Edits to a minibinder against the chloroplastic ATP synthase epsilon chain

The target was the chloroplastic ATP synthase epsilon chain from Pavlovaceae.

Target sequence: MILSVIIIAPDRTFWQTEAEEAILPTTTGQIGILTGHAPLLASLDIGVLRVKSNGKWFPLVVIEGFAEVSDNKLTVVVNAAEQGSSINFDEAKSDLEKIPQISDESKSPKEKLSAIKLVKKIRARALAAELSLAIK

Starting binder sequence: MSRPEELRELKKEFNEIVEEFLETHDDVVQSSLYPADSEEYPAAVPDNSTEVPLPFDGEEYRIVFIHAQ

Co-folded model of the target and the binder:
Amino acid sequence: MILSVIIIAPDRTFWQTEAEEAILPTTTGQIGILTGHAPLLASLDIGVLRVKSNGKWFPLVVIEGFAEVSDNKLTVVVNAAEQGSSINFDEAKSDLEKIPQISDESKSPKEKLSAIKLVKKIRARALAAELSLAIK
Amino acid sequence: MSRPEELRELKKEFNEIVEEFLETHDDVVQSSLYPADSEEYPAAVPDNSTEVPLPFDGEEYRIVFIHAQ
């Protein structure tokens, strides 16, 4: 059995593939999806979505969305997505050094939310880039 | 309408409600969507939350906002 995966950004299909497995960064924790998984709808956090296709893991950064599983189809709808393989690891790792400054600044409540999301994005991009290098 | 197109529309309606809620609430740190009959919803929702209903395509969902403490 094969899992059919489609990842949709606002105005286009970002990626479509057949996969053995996917790991979802849901707002309540990581969830692994295999063929035969029960129906599920979950909210996605800013994080790394991992898809195993042809024996290889492909990490993607996703920015807030939904994932639905039904009949061995995984449909992912997100605000934005980025392939881990397209991320420069040295730049992403350098961005991690900015996190203490982002977290330490005194901010209004709206600025705090933006900082939380930016920190999650920086961490996700570094992890996705690192995982893409490990596949080589 | 295919299911992927339905989910795209659901996401758009979700985003619209979230944007409106954030205009009047400056302490939100997370938003999530649950089916109205989700077993996970009651257990996963902390006391510092607000819910807003989202009816869509004959189904009912709950949007949960988590507030900063």

All structures and changes in binding described here were predicted, and none was measured.

In the first step, the binder edits K11->F + D26->K were predicted to be neutral for binding, and the starting design remained the parent, the best design so far. In the binder's first helix, F11 kept the lysine's contacts with target G65, F66 and V77 and added packing against V78 and N79. However, binder positions 11 and 15 lost their hydrogen bonds to N79, which may have offset that gain. Loop residue 26 lay against target P109 with either charge.

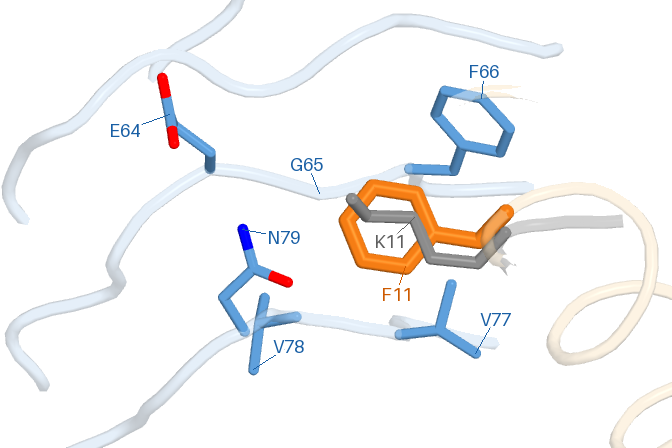
K11->F beside target G65, F66, V77, V78 and N79, with the old side chain gray, the new one orange and target residues blue. These views use one predicted model apiece and draw its polar contacts as dashes; the text follows the consensus of the predictions, so the two can differ.

The next step introduced L7->F + R8->K + D26->W, and predicted binding declined steeply. In the parent, L7 rested on target E68 and T75, R8 on I8, and D26 on P109. The variant could not be placed reliably, so its contacts offered no explanation.

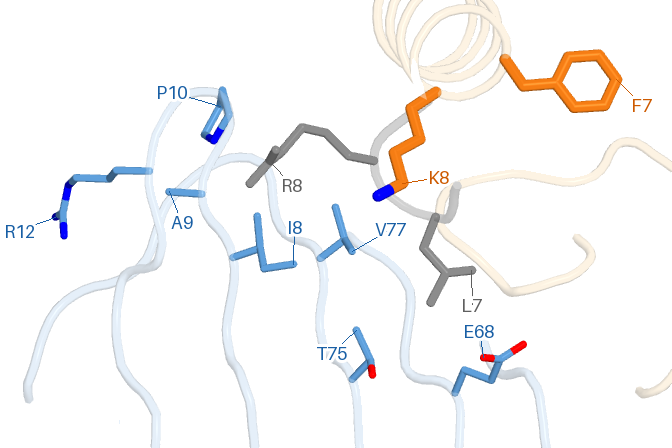
L7->F + R8->K laid onto the parent's pose, near target I8, P10, E68 and T75.

The L22->W + L33->W variant was modelled as a far worse binder than the parent. Binder L22 had only grazed target K110, whereas L33, in the first strand, lay against target F66 and made a backbone hydrogen bond to S43. No dependable pose emerged. Tryptophan may have been too bulky at either site.

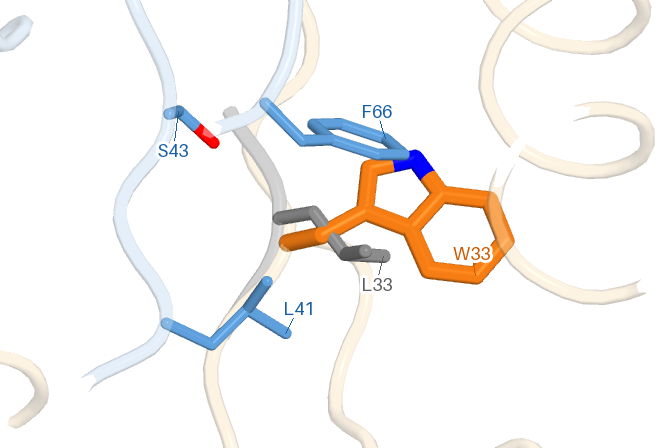
L33->W laid onto the parent's pose, near target L41, S43 and F66.

Predicted affinity after R3->F + L7->T stood far below that of the parent. Phenylalanine could not reproduce the salt bridge from R3 to target E68, and threonine offered less nonpolar surface than L7 to target E68 and T75. Either loss could have mattered, although the variant's placement was too uncertain to tell.

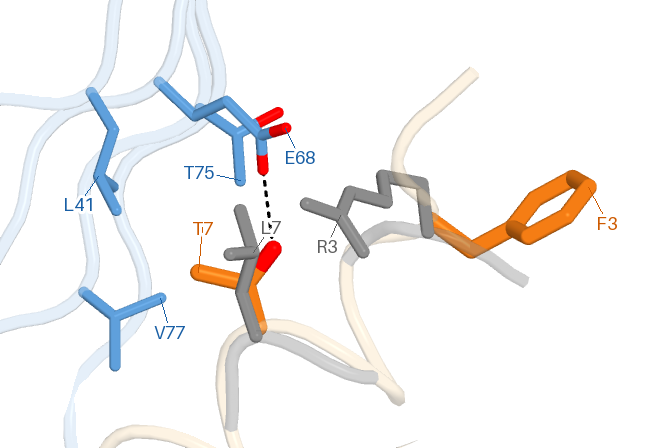
R3->F + L7->T with target L41, E68, T75 and V77.

Following V28->E + Q30->N, the complex was computed to be much less stable. Binder loop residue 28 exchanged a glancing contact with target L113 for packing against P109 and K112. In the first strand, N30, a methylene shorter than glutamine, no longer held onto target T27. The new loop contacts evidently did not rescue the pair.

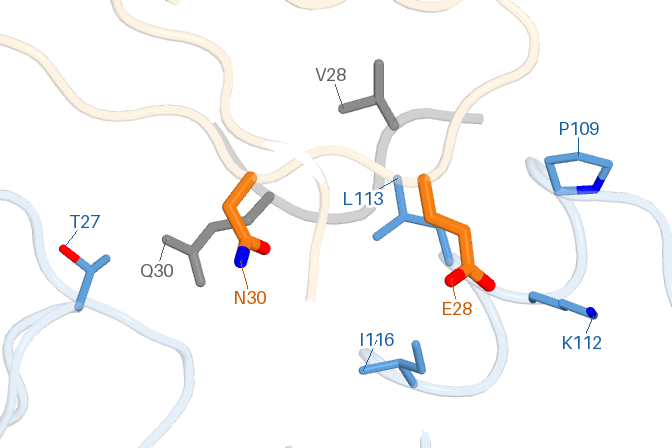
V28->E + Q30->N with target T27, P109, K112 and L113.

For binding to the target, K11->L + P35->R was predicted to be beneficial, and the variant became the parent. L11 gave up the hydrogen bond to target N79 but lay against G65, F66, V77 and now V78, while binder L7 also reached V77. Leucine plausibly suited this nonpolar patch better than a charged lysine. R35 only brushed target L41, where proline had packed, but the two edits' contributions were not separated.

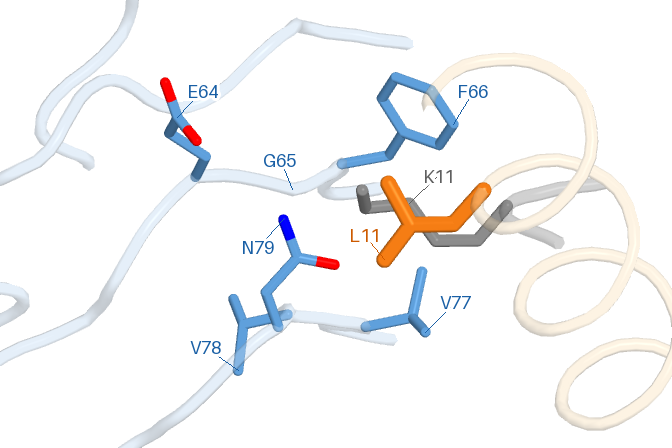
K11->L with target G65, F66, V77, V78 and N79.

The binder then received R8->F + L11->V + S31->Q, and the computed outcome was a large decline in binding. In the parent, R8 hydrogen-bonded to the backbone of target A9, L11 covered the patch around F66, and S31 skimmed T27. Phenylalanine lacked arginine's hydrogen-bond donors and valine lacked leucine's reach, but without a trustworthy pose these remained possible causes only.

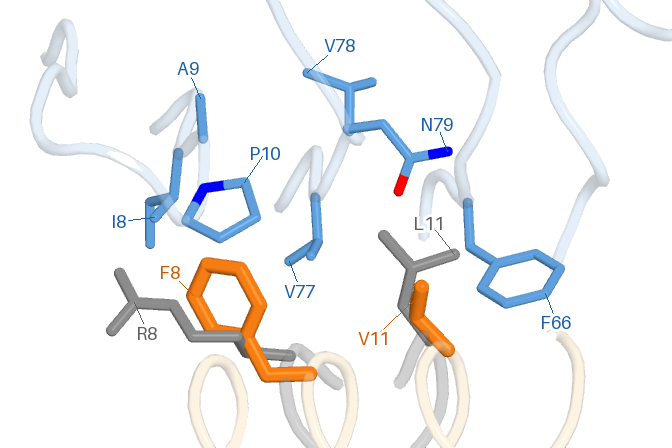
R8->F + L11->V with target I8, A9, F66 and V77.

The Q30->H + L33->S variant was predicted to bind much more poorly than the parent. S33 kept the backbone hydrogen bond to target S43 and bonded further to that residue, but lost F66. H30 left target T27 for faint contacts with L113 and K120, and binder S32 lost its bond to T27. Gains elsewhere, including binder Y34 and E40 against target T28, apparently could not replace the strand's original contacts.

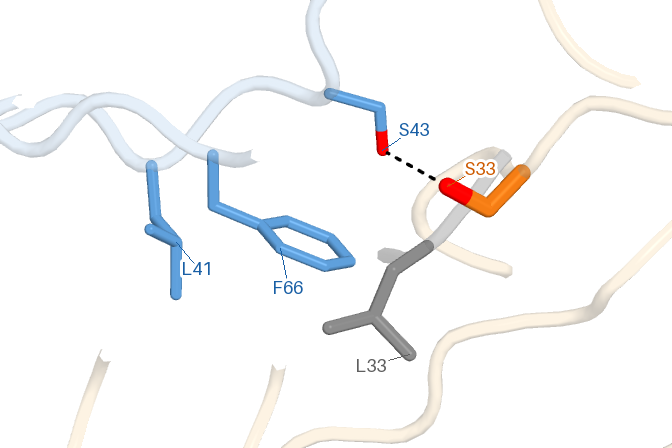
L33->S with target L41, S43 and F66.

Expected affinity after P4->E + F14->L + Y34->F stood above that of the parent, and all three edits were carried forward. Near the start of the helix, E4 traded proline's packing on target I8 and T75 for a salt bridge with K73. L14 retained little of phenylalanine's contact with target F66, but binder L7 now reached that ring, and R8 settled against target I8 and P10. Binder R3 and L11 lost some packing, and strand residue 34 stayed peripheral. The salt bridge was a plausible contributor, though no edit was tested alone.

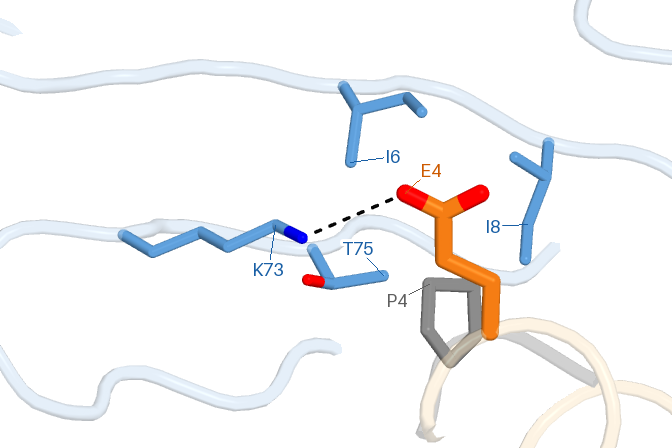
P4->E with target I6, I8, K73 and T75.

Following L22->N + T24->E, the modelled complex was far less stable, and the binder adopted a different pose. L22, late in the first helix, had rested against target L113, whereas the polar N22 found no lasting partner. E24 made only a marginal contact with target N79. The leucine may have helped hold this end of the helix in place.

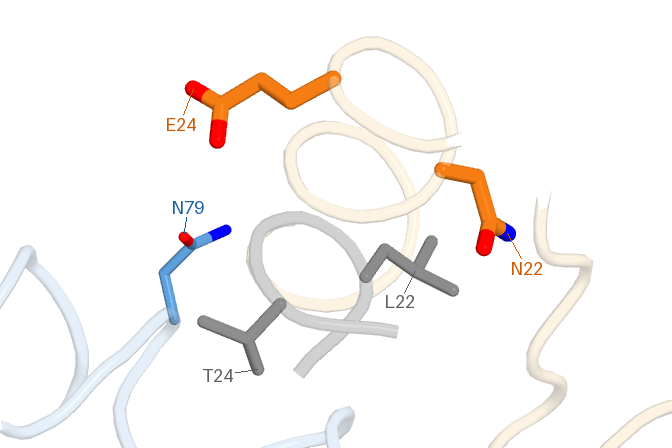
L22->N + T24->E near target N79, with the parent laid onto the variant's pose.

The combination E4->R + L11->M + Q30->D was predicted to be detrimental to binding. R4 lay against target I6, but the charge reversal removed the salt bridge with K73, and D30 lost target T27. M11 covered much the same patch as leucine, although binder L7 slipped off target V77. New contacts from binder K12 to target P10 and from L14 to F66 seemed insufficient compensation.

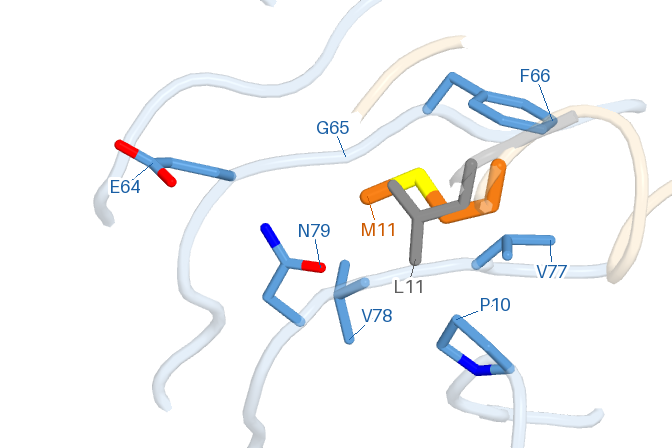
L11->M with target P10, G65, F66, V77 and V78.

With L22->N + S31->A + S32->D, the predicted outcome was a sharp decline in binding. The edits replaced both the leucine that met target L113 and the serine, S32, that hydrogen-bonded to target T27. No reliable arrangement of the complex was found, leaving the cause unresolved.

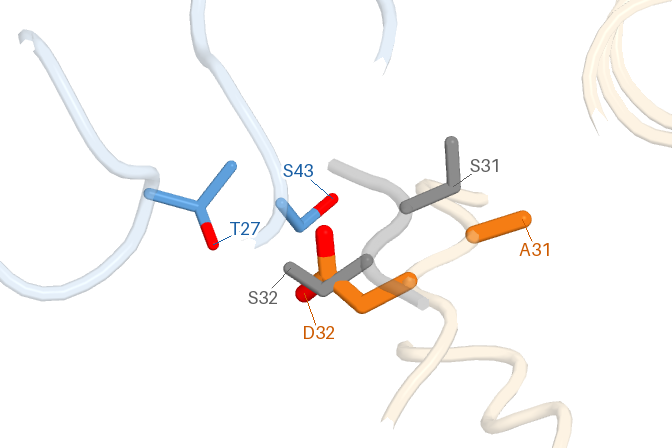
S31->A + S32->D laid onto the parent's pose, near target T27 and S43.

The S32->D + P55->T variant was computed to be a far worse binder than the parent. D32 preserved the hydrogen bond to target T27 and also packed against it, while position 55, in the binder's second strand, had no stable target contact before or after. The contacts did not explain the loss. A cost of partly burying the carboxylate, or a disturbed binder fold, was conceivable.

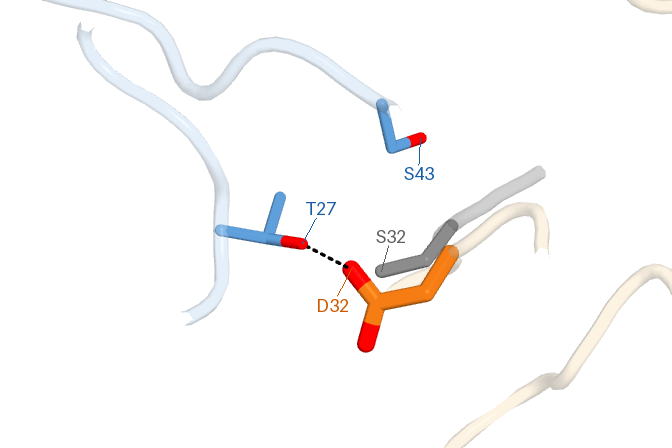
S32->D with target T27 and S43.

Modelled affinity after V29->S + S32->T + Y61->R fell far below that of the parent. S29 largely gave up valine's nonpolar contact with target I116. T32 hydrogen-bonded to target T27 and S43, and R61, in the third strand, moved against L41, but binder L33 lost its hold on L41 and F66. Added polar contacts again seemed a poor exchange for hydrophobic packing.

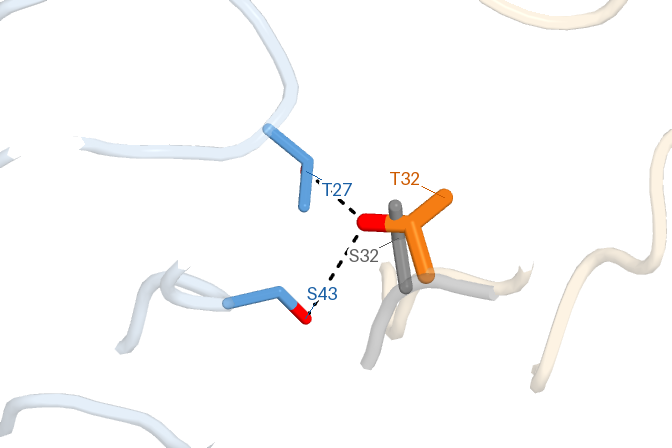
S32->T with target T27 and S43.

Following S32->D + F56->V, the complex was predicted to be less stable. D32 still bonded to target T27 and binder position 56 stayed off the interface, but E40, in the second helix, lost its hydrogen bond to target T28. Every variant carrying D32 had fared worse, which suggested that aspartate was unwelcome there, although it always came with other edits.

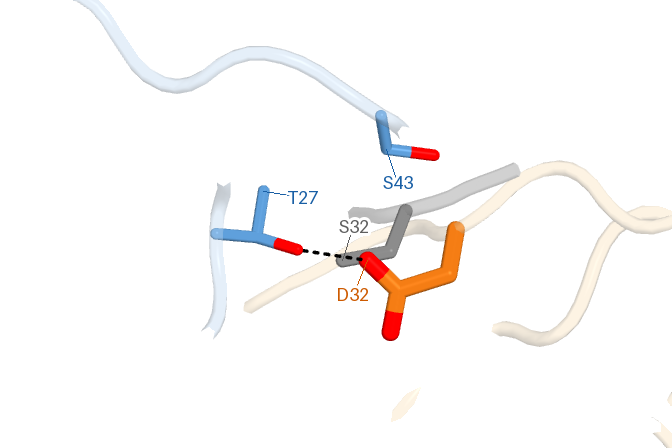
S32->D beside target T27 and S43.

For predicted binding, L7->R + L22->M + V28->A was detrimental. R7 formed a salt bridge with target E68 and kept F66 and V77, but left T75. M22 still met target L113, while A28 lost its light touch there. Binder E4 shifted from target K73 to I8 and T13, and E40 lost its bond to T28. The new salt bridge may not have repaid these rearrangements.

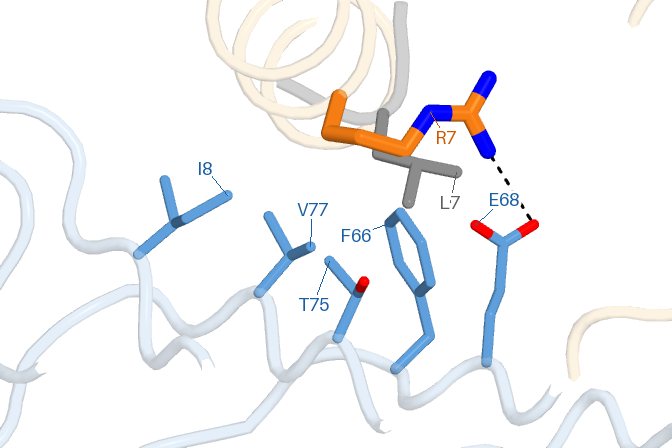
L7->R with target F66, E68, T75 and V77.

The next step made E16->A + S31->A, with essentially no change in computed binding, and the parent was retained. Helix position 16 had no persistent target contact, and strand position 31 only skimmed target T27 and S43 as either serine or alanine. Both original side chains appeared dispensable.

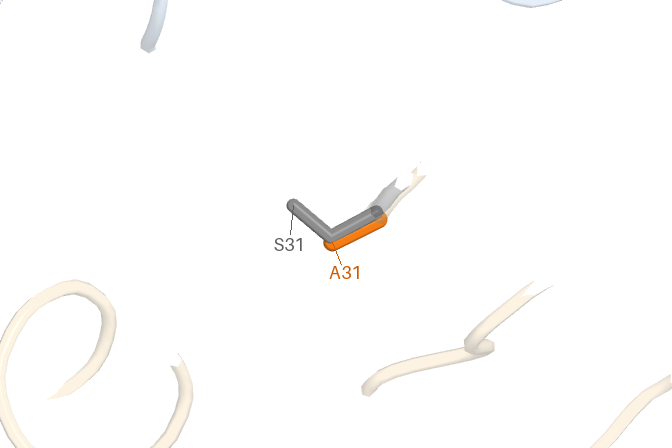
S31->A, with no target residue close enough to be drawn.

The R35->P + E39->P + S49->T variant was expected to bind far more weakly than the parent. R35 packed against target L41 in this parent, a contact that P35 did not keep, and binder R8 lost target P10. Binder positions 39 and 49 had no firm target contact in either design. Since the starting design had accommodated P35, the added loop proline or the S49 edit may also have contributed.

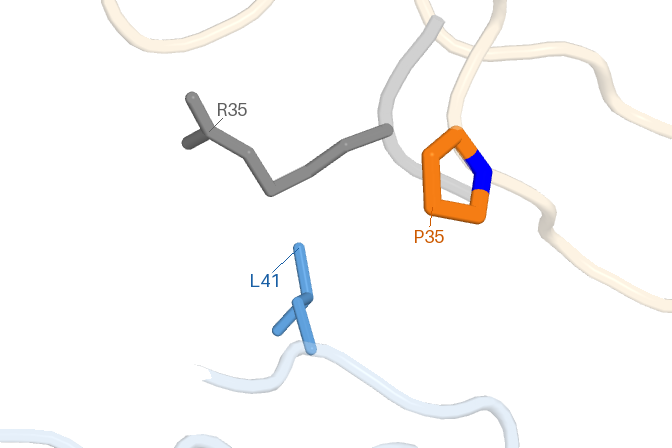
R35->P with target L41.

Following L33->I + F34->L + A68->G, the predicted complex was much less stable. I33 kept target F66 and the backbone bond to S43 but lost L41, and binder S32 lost its bond to T27. L34 gave up faint contacts with target T28 and L41, while binder position 68 remained uninvolved. Branching near the backbone at position 33 may have unsettled the strand, though that edit was not isolated.

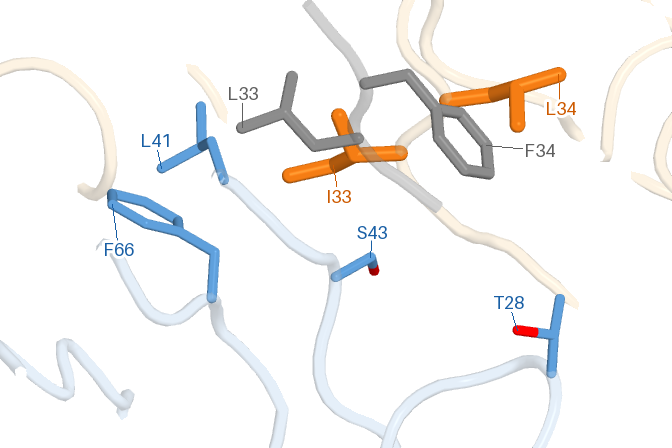
L33->I + F34->L with target T28, L41, S43 and F66.

The best design overall carried P4->E + K11->L + F14->L + Y34->F + P35->R. It was predicted to bind better than the starting design, and its interface was modelled with confidence.

Final binder sequence: MSREEELRELLKELNEIVEEFLETHDDVVQSSLFRADSEEYPAAVPDNSTEVPLPFDGEEYRIVFIHAQ

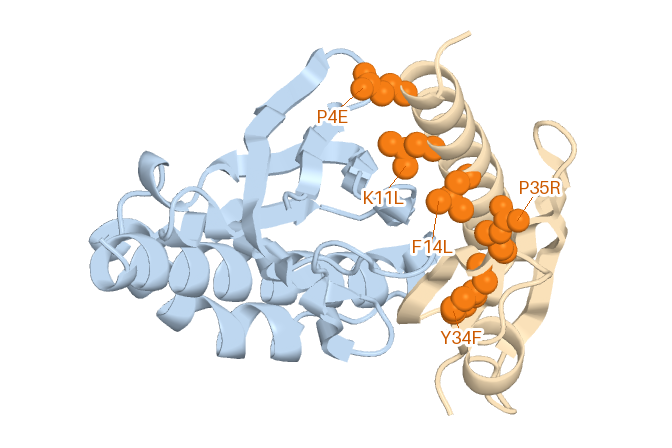
The final complex, with the target pale blue, the binder pale orange and side chains that differ from the start as orange spheres.

Overall, the predictions favored a binder whose first helix and first strand met around target F66. Binder L7, L10, L11 and L33 all touched that ring, with L7 and L11 extending to target V77 and L33 to L41. Complementary polar groups bordered these leucines: binder R3 and E4 paired with target E68 and K73, R8 hydrogen-bonded to target A9, R12 and T13, and N15 to target N79. Along the strand, the favored arrangement placed binder Q30 and a small, neutral S32 at target T27, the backbone of L33 at target S43, and R35 against target L41. Nonpolar binder residues at 22 and 29 covered target L113 and I116.

Because edits always came in groups, the lessons on what to avoid remained inferences. The predictions disfavored variants that replaced leucine at binder position 7 or 33, shortened Q30, put aspartate at 32, made 22 or 29 polar, or reversed the charge at 4, while they tolerated alanine at 16 and 31. Above all, they favored preserving the aliphatic packing over trading it for additional polar contacts.